Engineer: The target is a STAS domain-containing protein from Paenibacillaceae: MSQHPYTIEVDQVIKTVHMAVNGVFSQEEYDSFVKDYIAKTSSIQASNFTLRVDCTQMALLGPGEVEKLKGSFARYKETGFAKIIFVISLQQTIIKMQLGRVAREAGLNNVDIVVQ

The starting nanobody, numbered sequentially, is: AVQLQASGGGFVQPGGSLRLSCAASGFTSDDYLIGWFRQAPGKEREFVSYIFWGDGETQYEDSVKGRFTISRDNSKNTVYLQMNSLRAEDTATYYCAAALVYRRGPRRGIYWGQGTQVTVSS

The predicted pose of the binder on its target:
Amino acid sequence: MSQHPYTIEVDQVIKTVHMAVNGVFSQEEYDSFVKDYIAKTSSIQASNFTLRVDCTQMALLGPGEVEKLKGSFARYKETGFAKIIFVISLQQTIIKMQLGRVAREAGLNNVDIVVQ
Amino acid sequence: AVQLQASGGGFVQPGGSLRLSCAASGFTSDDYLIGWFRQAPGKEREFVSYIFWGDGETQYEDSVKGRFTISRDNSKNTVYLQMNSLRAEDTATYYCAAALVYRRGPRRGIYWGQGTQVTVSS
């Protein structure tokens, strides 16, 4: 595996959690992501932080992956970030819809989806 | 190469119905979605509906839910959009679109068909 499926970095200076999602997760990669997310967000006051998720390398999700996404968004809501930003490319019109729809279903109201 | 052939557009009065068809060719697996977007003059292209080919799961834009039904005919590799209770705001060019799921590596974007005009006039 030549490319890591995700990154999560906490920037205490600008109060931002930088996340990138690459491709689509296997179950093992998803479990690793969840553990890493919890470890890195448990030590911050998330209400002072922005979650910024770079989705520009994200694969189009099938139905099972959409369900996992809903679980992650519920987790983001429970964490309590001040703002959540999803970054997509112009050509990712279906991913934009998937992200927007799952955010509404999970009850995330502090979400922006931005095009780079 | 993937090709999408859309048909079934036309002129209809408010409250009427139309059925759009999209015939797909060139896919080698069931790991794709296929569906419809629409674009009215001066507006951005917006999502209408799609279906996951493999398991038949569907999604709808909120304003069309309950009025539009997407379905598939696996034997013909064809997707249908049944549009009922049409309103003036449904007037748009409708585009069939498809995309592969589970992609890692070089991106393949959305495959777009030619548009078909739907006009709902009071």

Analyst: All structures and binding outcomes here are predicted rather than measured.

Engineer: The binder's Tyr50 touches target Met97, and its Glu57 touches target Pro63. Does p.Tyr50His with p.Glu57Ile improve binding?

Analyst: No, predicted binding declines, so the starting design remains the template, the best so far. The mutant has no reliable pose, and neither substitution can be singled out.

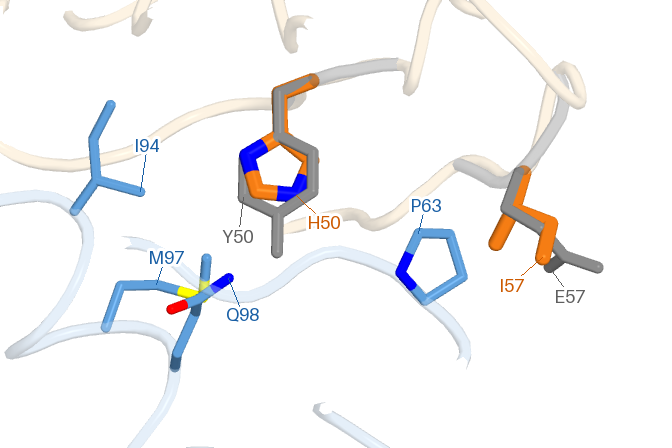
p.Tyr50His and p.Glu57Ile near target Pro63 and Met97, with old side chains gray, new ones orange and target residues blue. In every panel, a dashed line is a polar contact in that particular model; only those that persist from model to model count as bonds in the text.

Engineer: Binder Ile110 rests against target Ile94. Is p.Ile110Leu an improvement?

Analyst: No, a predicted step backward, with no dependable placement. Both side chains are hydrophobic and equal in size, so isoleucine's branching may matter.

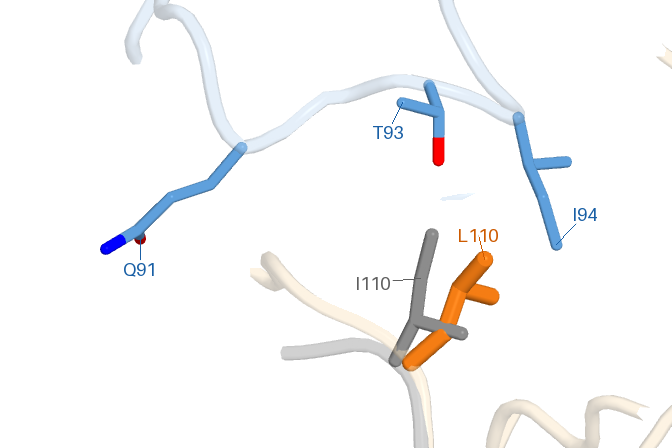
p.Ile110Leu near target Thr93 and Ile94.

Engineer: Arg107, in the binder's CDR3 loop, has no stable contact. Would p.Arg107Asp bind less well?

Analyst: No, about as well in the prediction, so the template stays. Asp107 forms a backbone hydrogen bond with target Met58 and touches Leu60, Gln92 and Ile95, while binder Pro106 meets target Gln57. Binder Tyr102 loses its hydrogen bond to target Glu65, perhaps offsetting those gains.

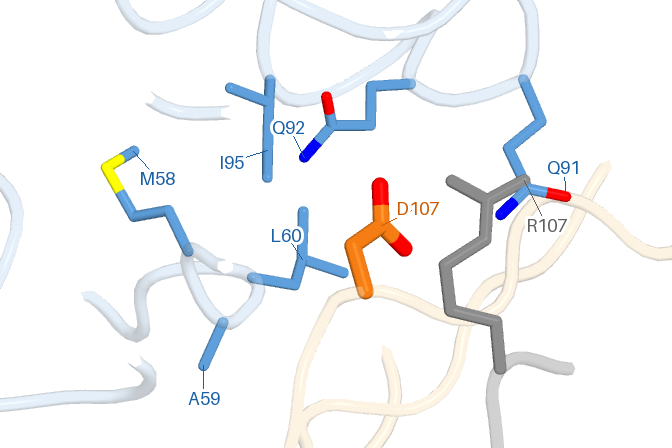
p.Arg107Asp near target Met58, Leu60, Gln92 and Ile95.

Engineer: Binder Tyr102 pairs backbones with target Leu60, touches Gly62 and hydrogen-bonds to Glu65. Which way does binding move with p.Tyr102Ala plus p.Ile110Gln, at the target Ile94 contact?

Analyst: Downward, as modelled, leaving the pose uncertain. Polar glutamine may suit that hydrophobic contact poorly, but the two effects cannot be separated.

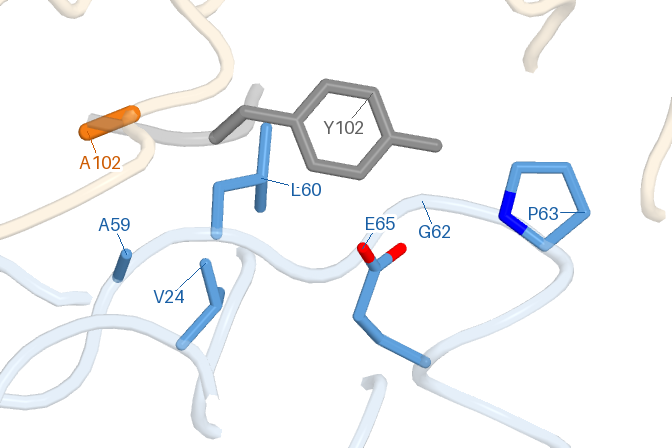
p.Tyr102Ala near target Leu60, Gly62 and Glu65.

Engineer: Binder Gln59 hydrogen-bonds to target Arg101. Would ordering p.Gln59His give me a better binder?

Analyst: No, a worse one is predicted, without a trustworthy pose. A rigid histidine ring may not reach the arginine as flexible glutamine does.

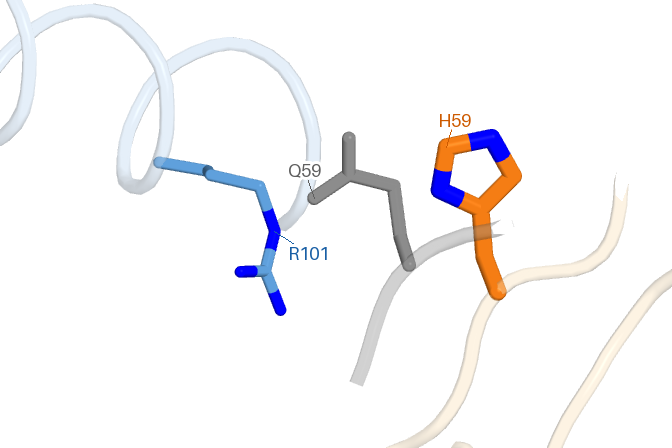
p.Gln59His near target Arg101.

Engineer: Binder Phe52, in CDR2, lies against target Gly62 and Pro63, and binder Ile110 against target Ile94. How does p.Phe52Val with p.Ile110Lys compare?

Analyst: It is expected to underperform the template, and no clear pose emerges. Losing the ring or putting a charge beside a hydrophobic residue could each hurt.

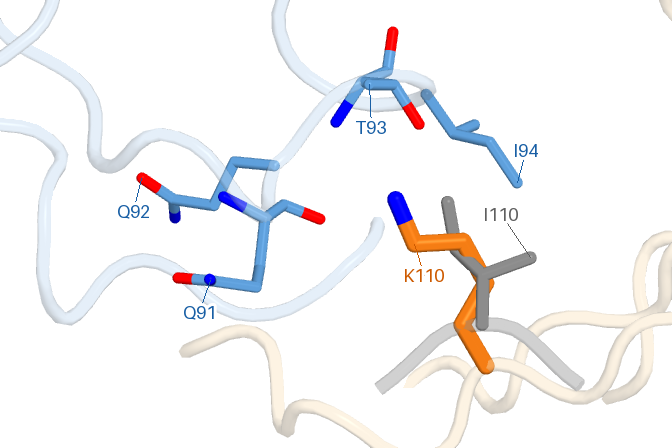
p.Ile110Lys near target Thr93 and Ile94.

Engineer: At that same contact with target Gly62 and Pro63, does p.Phe52Trp improve binding?

Analyst: No, computed binding declines. The new contacts are uncertain, but the double ring may be too bulky so near the target's backbone.

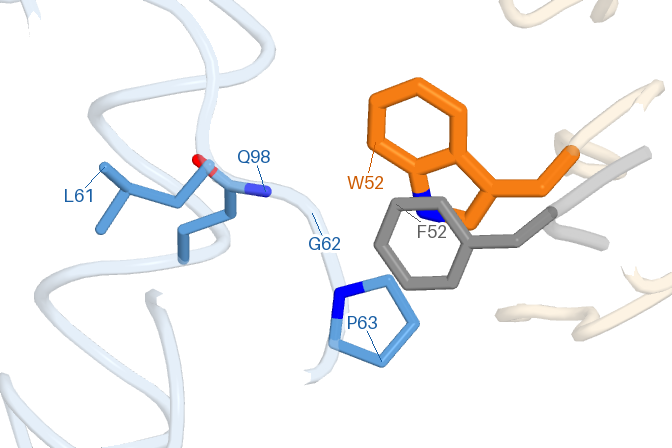
p.Phe52Trp near target Gly62, Pro63 and Gln98.

Engineer: Is p.Phe52Glu, replacing the same ring, an improvement?

Analyst: No, a step backward in the prediction, with no settled pose. Glutamate probably gives up a flat packing surface and is costly to bury.

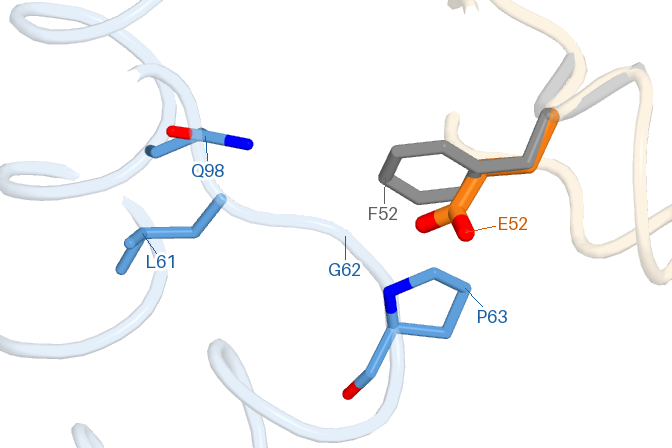
p.Phe52Glu near target Gly62, Pro63 and Gln98.

Engineer: Asp30, in the binder's CDR1, makes no lasting contact. Would p.Asp30Gly bind less well?

Analyst: Yes, less well as modelled, and it cannot be placed reliably. The contacts don't explain this, though glycine might loosen the loop.

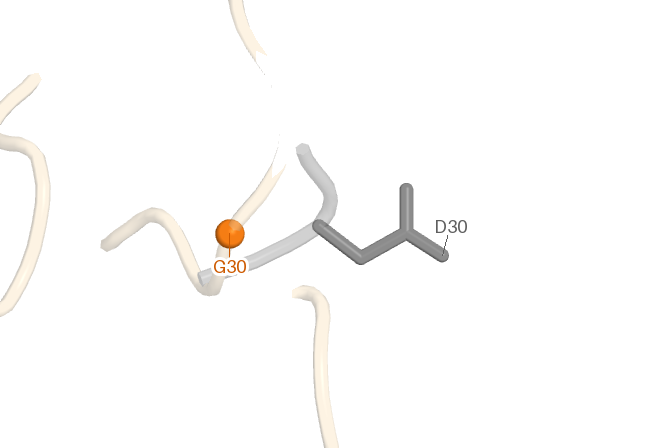
p.Asp30Gly, with no target residue close enough to draw.

Engineer: Binder Tyr102 meets target Leu60, Gly62 and Glu65. Which way does p.Tyr102Met move binding?

Analyst: Downward, by prediction. With no credible pose to inspect, it is unclear whether the cause is losing tyrosine or accommodating methionine.

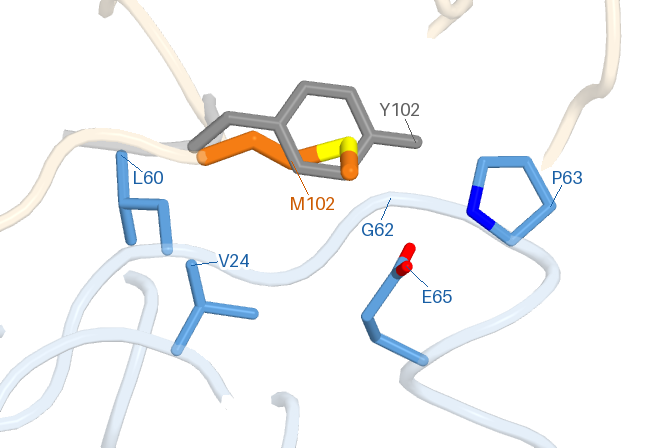
p.Tyr102Met near target Leu60, Gly62 and Glu65.

Engineer: Binder Val101 touches target Leu60 and Leu61, while binder Arg107 has no regular partner. Would p.Val101Ala with p.Arg107Ser give me a better binder?

Analyst: No, a worse one is expected, and its placement is unresolved. Reduced hydrophobic packing is plausible, but either substitution could be responsible.

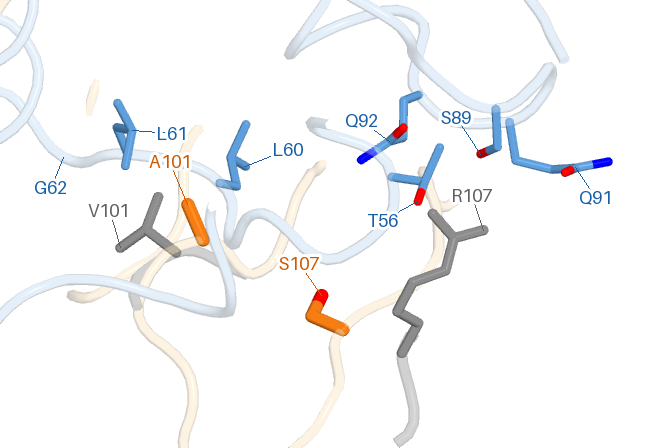
p.Val101Ala and p.Arg107Ser near target Leu60, Leu61 and Gln92.

Engineer: Binder Phe52 covers target Gly62 and Pro63. How does p.Phe52Tyr compare with the template?

Analyst: It is predicted to outperform it and becomes the template. The ring keeps both contacts, and Tyr52 also touches target Leu61 and hydrogen-bonds to its backbone and to target Gln98. The added hydroxyl likely satisfies those polar groups without sacrificing the ring's fit.

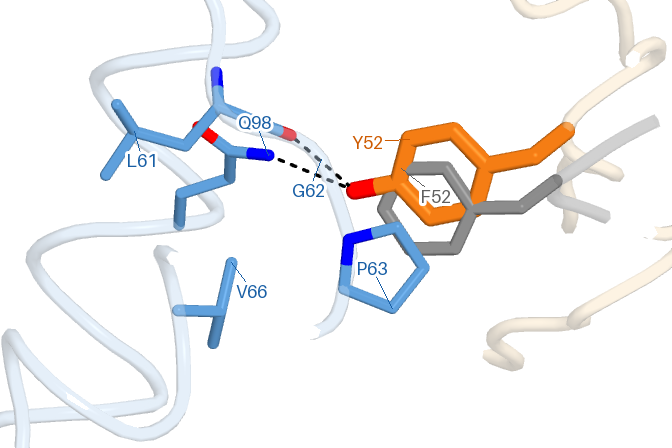
p.Phe52Tyr near target Leu61, Gly62, Pro63 and Gln98.

Engineer: Binder Glu57 leans on target Pro63, and binder Arg107 remains unengaged. Does p.Glu57Val with p.Arg107Asp improve binding?

Analyst: Yes, predicted binding improves, and both join the template. Val57 keeps the proline contact, while Asp107 pairs backbones with target Met58 and touches Ala59 and Ile95. A salt bridge from binder Asp62 to target Arg104 disappears. Valine may suit the nonpolar proline better, but although Asp107 alone is neutral in the starting design, neither substitution is isolated alongside Tyr52.

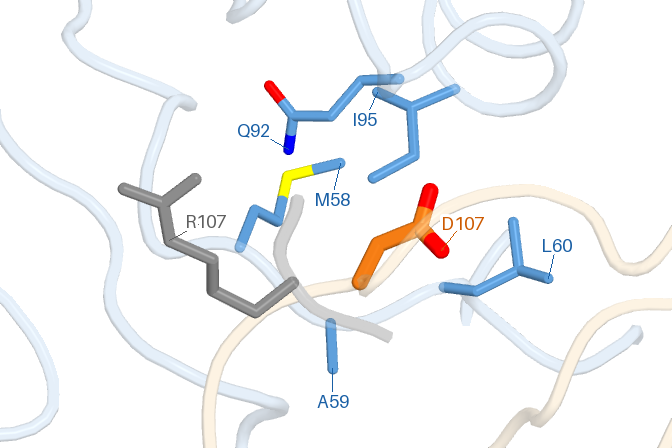
p.Arg107Asp near target Met58, Ala59 and Ile95.

Engineer: Binder Tyr52 hydrogen-bonds to target Leu61 and Gln98, and binder Gly105 grazes target Gly23, Gln57 and Ala59. Is p.Tyr52Thr with p.Gly105Val an improvement?

Analyst: No, a large predicted step backward, with no convincing pose. Threonine is probably too short for tyrosine's bonds, and valine may crowd the loop. Either could contribute.

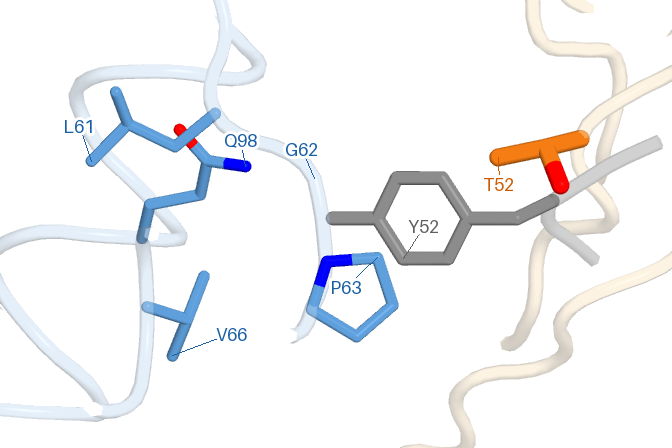
p.Tyr52Thr near target Leu61, Pro63 and Gln98.

Engineer: Binder Ala99 only brushes target Leu60 and Ile94. Would p.Ala99Tyr bind less well?

Analyst: Yes, less well by prediction. Tyr99 contacts both and hydrogen-bonds to target Thr93, binder Phe47 reaches target Ile94, and binder Asp62 regains its bridge to target Arg104. However, binder Ile110 loses target Ile94, suggesting that the large ring displaces a more useful contact.

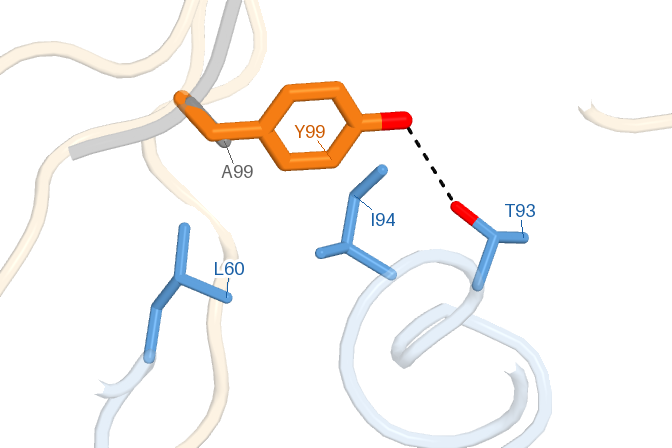
p.Ala99Tyr near target Leu60, Thr93 and Ile94.

Engineer: Binder Tyr102 still engages target Leu60, Gly62 and Glu65. Which way does binding move with p.Tyr102Ser?

Analyst: Nowhere; predicted binding stays flat, and the template keeps tyrosine. Ser102 only skims target Val24, Ala59 and Leu60, while binder Asp107 gains target Gln92. The ring seems dispensable in this template, perhaps because CDR3 has another backbone anchor.

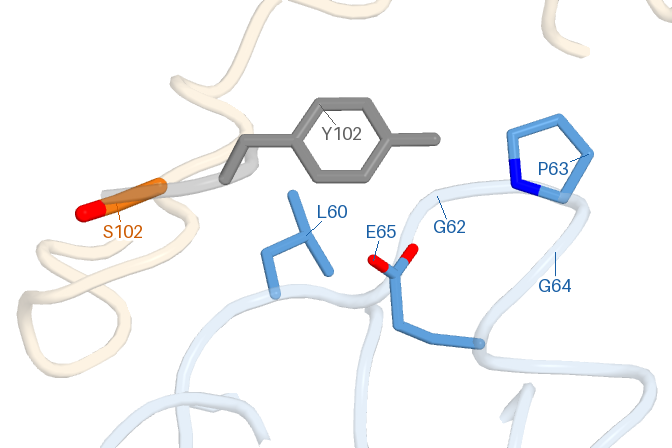
p.Tyr102Ser near target Leu60, Gly62 and Glu65.

Engineer: Binder Tyr50 sits against target Met97. Would ordering p.Tyr50Leu give me a better binder?

Analyst: No, an equivalent one is predicted, so Tyr50 stays. Leucine hardly reaches the methionine, which suggests that close packing here contributes little.

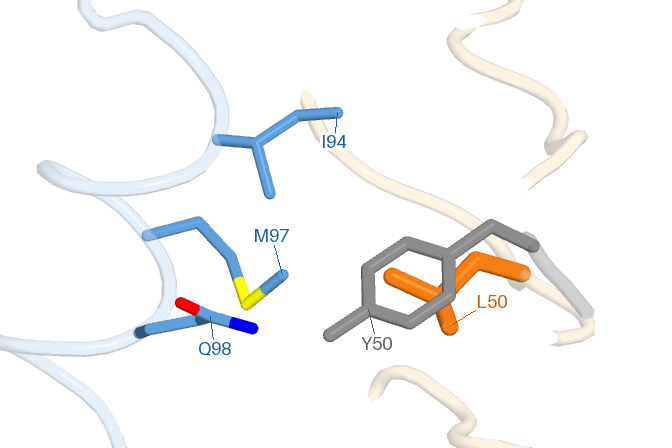
p.Tyr50Leu near target Ile94, Met97 and Gln98.

Engineer: Binder Pro106 touches target Gln57, and binder Asp107 meets target Met58, Ala59 and Ile95. How does p.Pro106Arg with p.Asp107Arg compare?

Analyst: It is expected to underperform the template. Neither arginine holds a contact, although binder Asp62 again bridges to target Arg104. Losing the loop's attachment is the likely cost, with each substitution's share unknown.

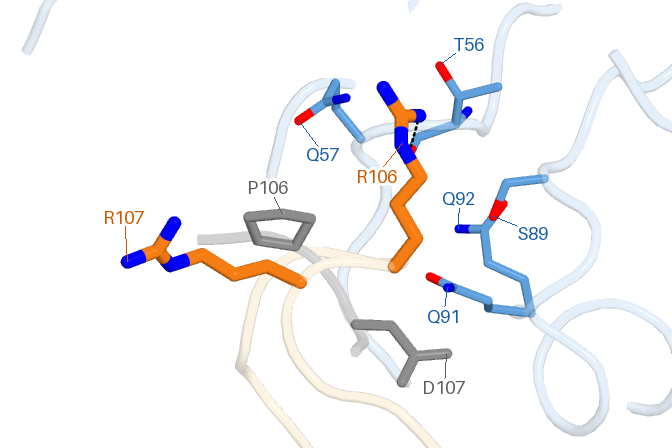
p.Pro106Arg and p.Asp107Arg near target Gln57, Ser89 and Gln92.

Engineer: Binder Arg108 has no consistent target partner. Does p.Arg108Asn improve binding?

Analyst: Yes, predicted binding improves greatly, and this mutant becomes the template. Asn108 hydrogen-bonds to the target's Met58 backbone and Gln92, and rests on Leu60. Binder Arg103 and Gly105 gain backbone pairings with target Leu60 and Met58 respectively, and the binder's Pro106 backbone bonds to target Ser89. Binder Val101 releases target Leu60, and binder Tyr102 releases target Gly62. The short, neutral amide probably lets CDR3 settle along the target's exposed backbone.

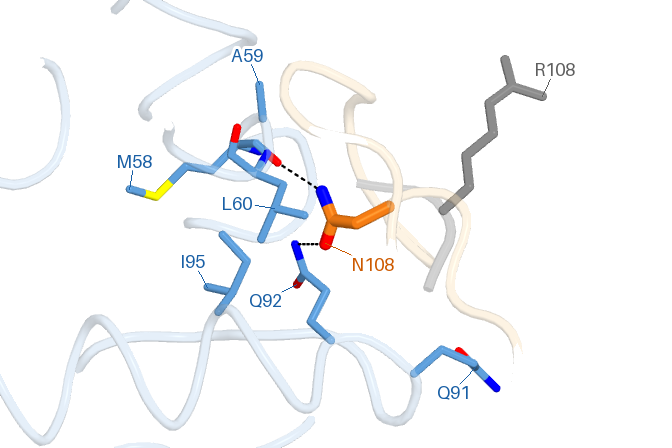
p.Arg108Asn near target Met58, Leu60 and Gln92.

Engineer: Which design ranks best overall?

Analyst: The one carrying p.Phe52Tyr, p.Glu57Val, p.Arg107Asp and p.Arg108Asn. Its interface is modelled with confidence, and it is predicted to bind far better than the start: AVQLQASGGGFVQPGGSLRLSCAASGFTSDDYLIGWFRQAPGKEREFVSYIYWGDGVTQYEDSVKGRFTISRDNSKNTVYLQMNSLRAEDTATYYCAAALVYRRGPDNGIYWGQGTQVTVSS

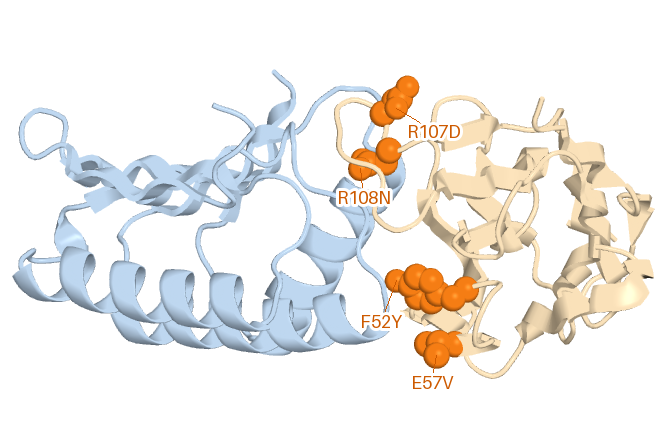
The whole final complex, with the target pale blue, the binder pale orange and side chains differing from the start as orange spheres.

Engineer: What does this target want from a binder?

Analyst: The predictions favor hydrogen bonds to the target's backbone from Met58 to Leu61. On the binder, that means a short amide at 108, a CDR3 backbone lying alongside, and tyrosine at 52, whose ring covers target Gly62 and Pro63 while its hydroxyl can reach Gln98. Binder Val57 and Asp107 are favored as a pair.

They also favor hydrophobic cover for target Ile94 and Met97, supplied by binder Leu33, Phe37, Phe47 and Ile110. Target Arg101 is met by binder Gln59, the Tyr60 backbone and the negative charge of Asp62. Binder positions 50 and 102 tolerate leucine and serine respectively, at least in one template.

They disfavor tryptophan or glutamate at binder position 52, a bulky ring at 99, histidine at 59, methionine at 102, glycine at 30, and even a change as mild as leucine at 110.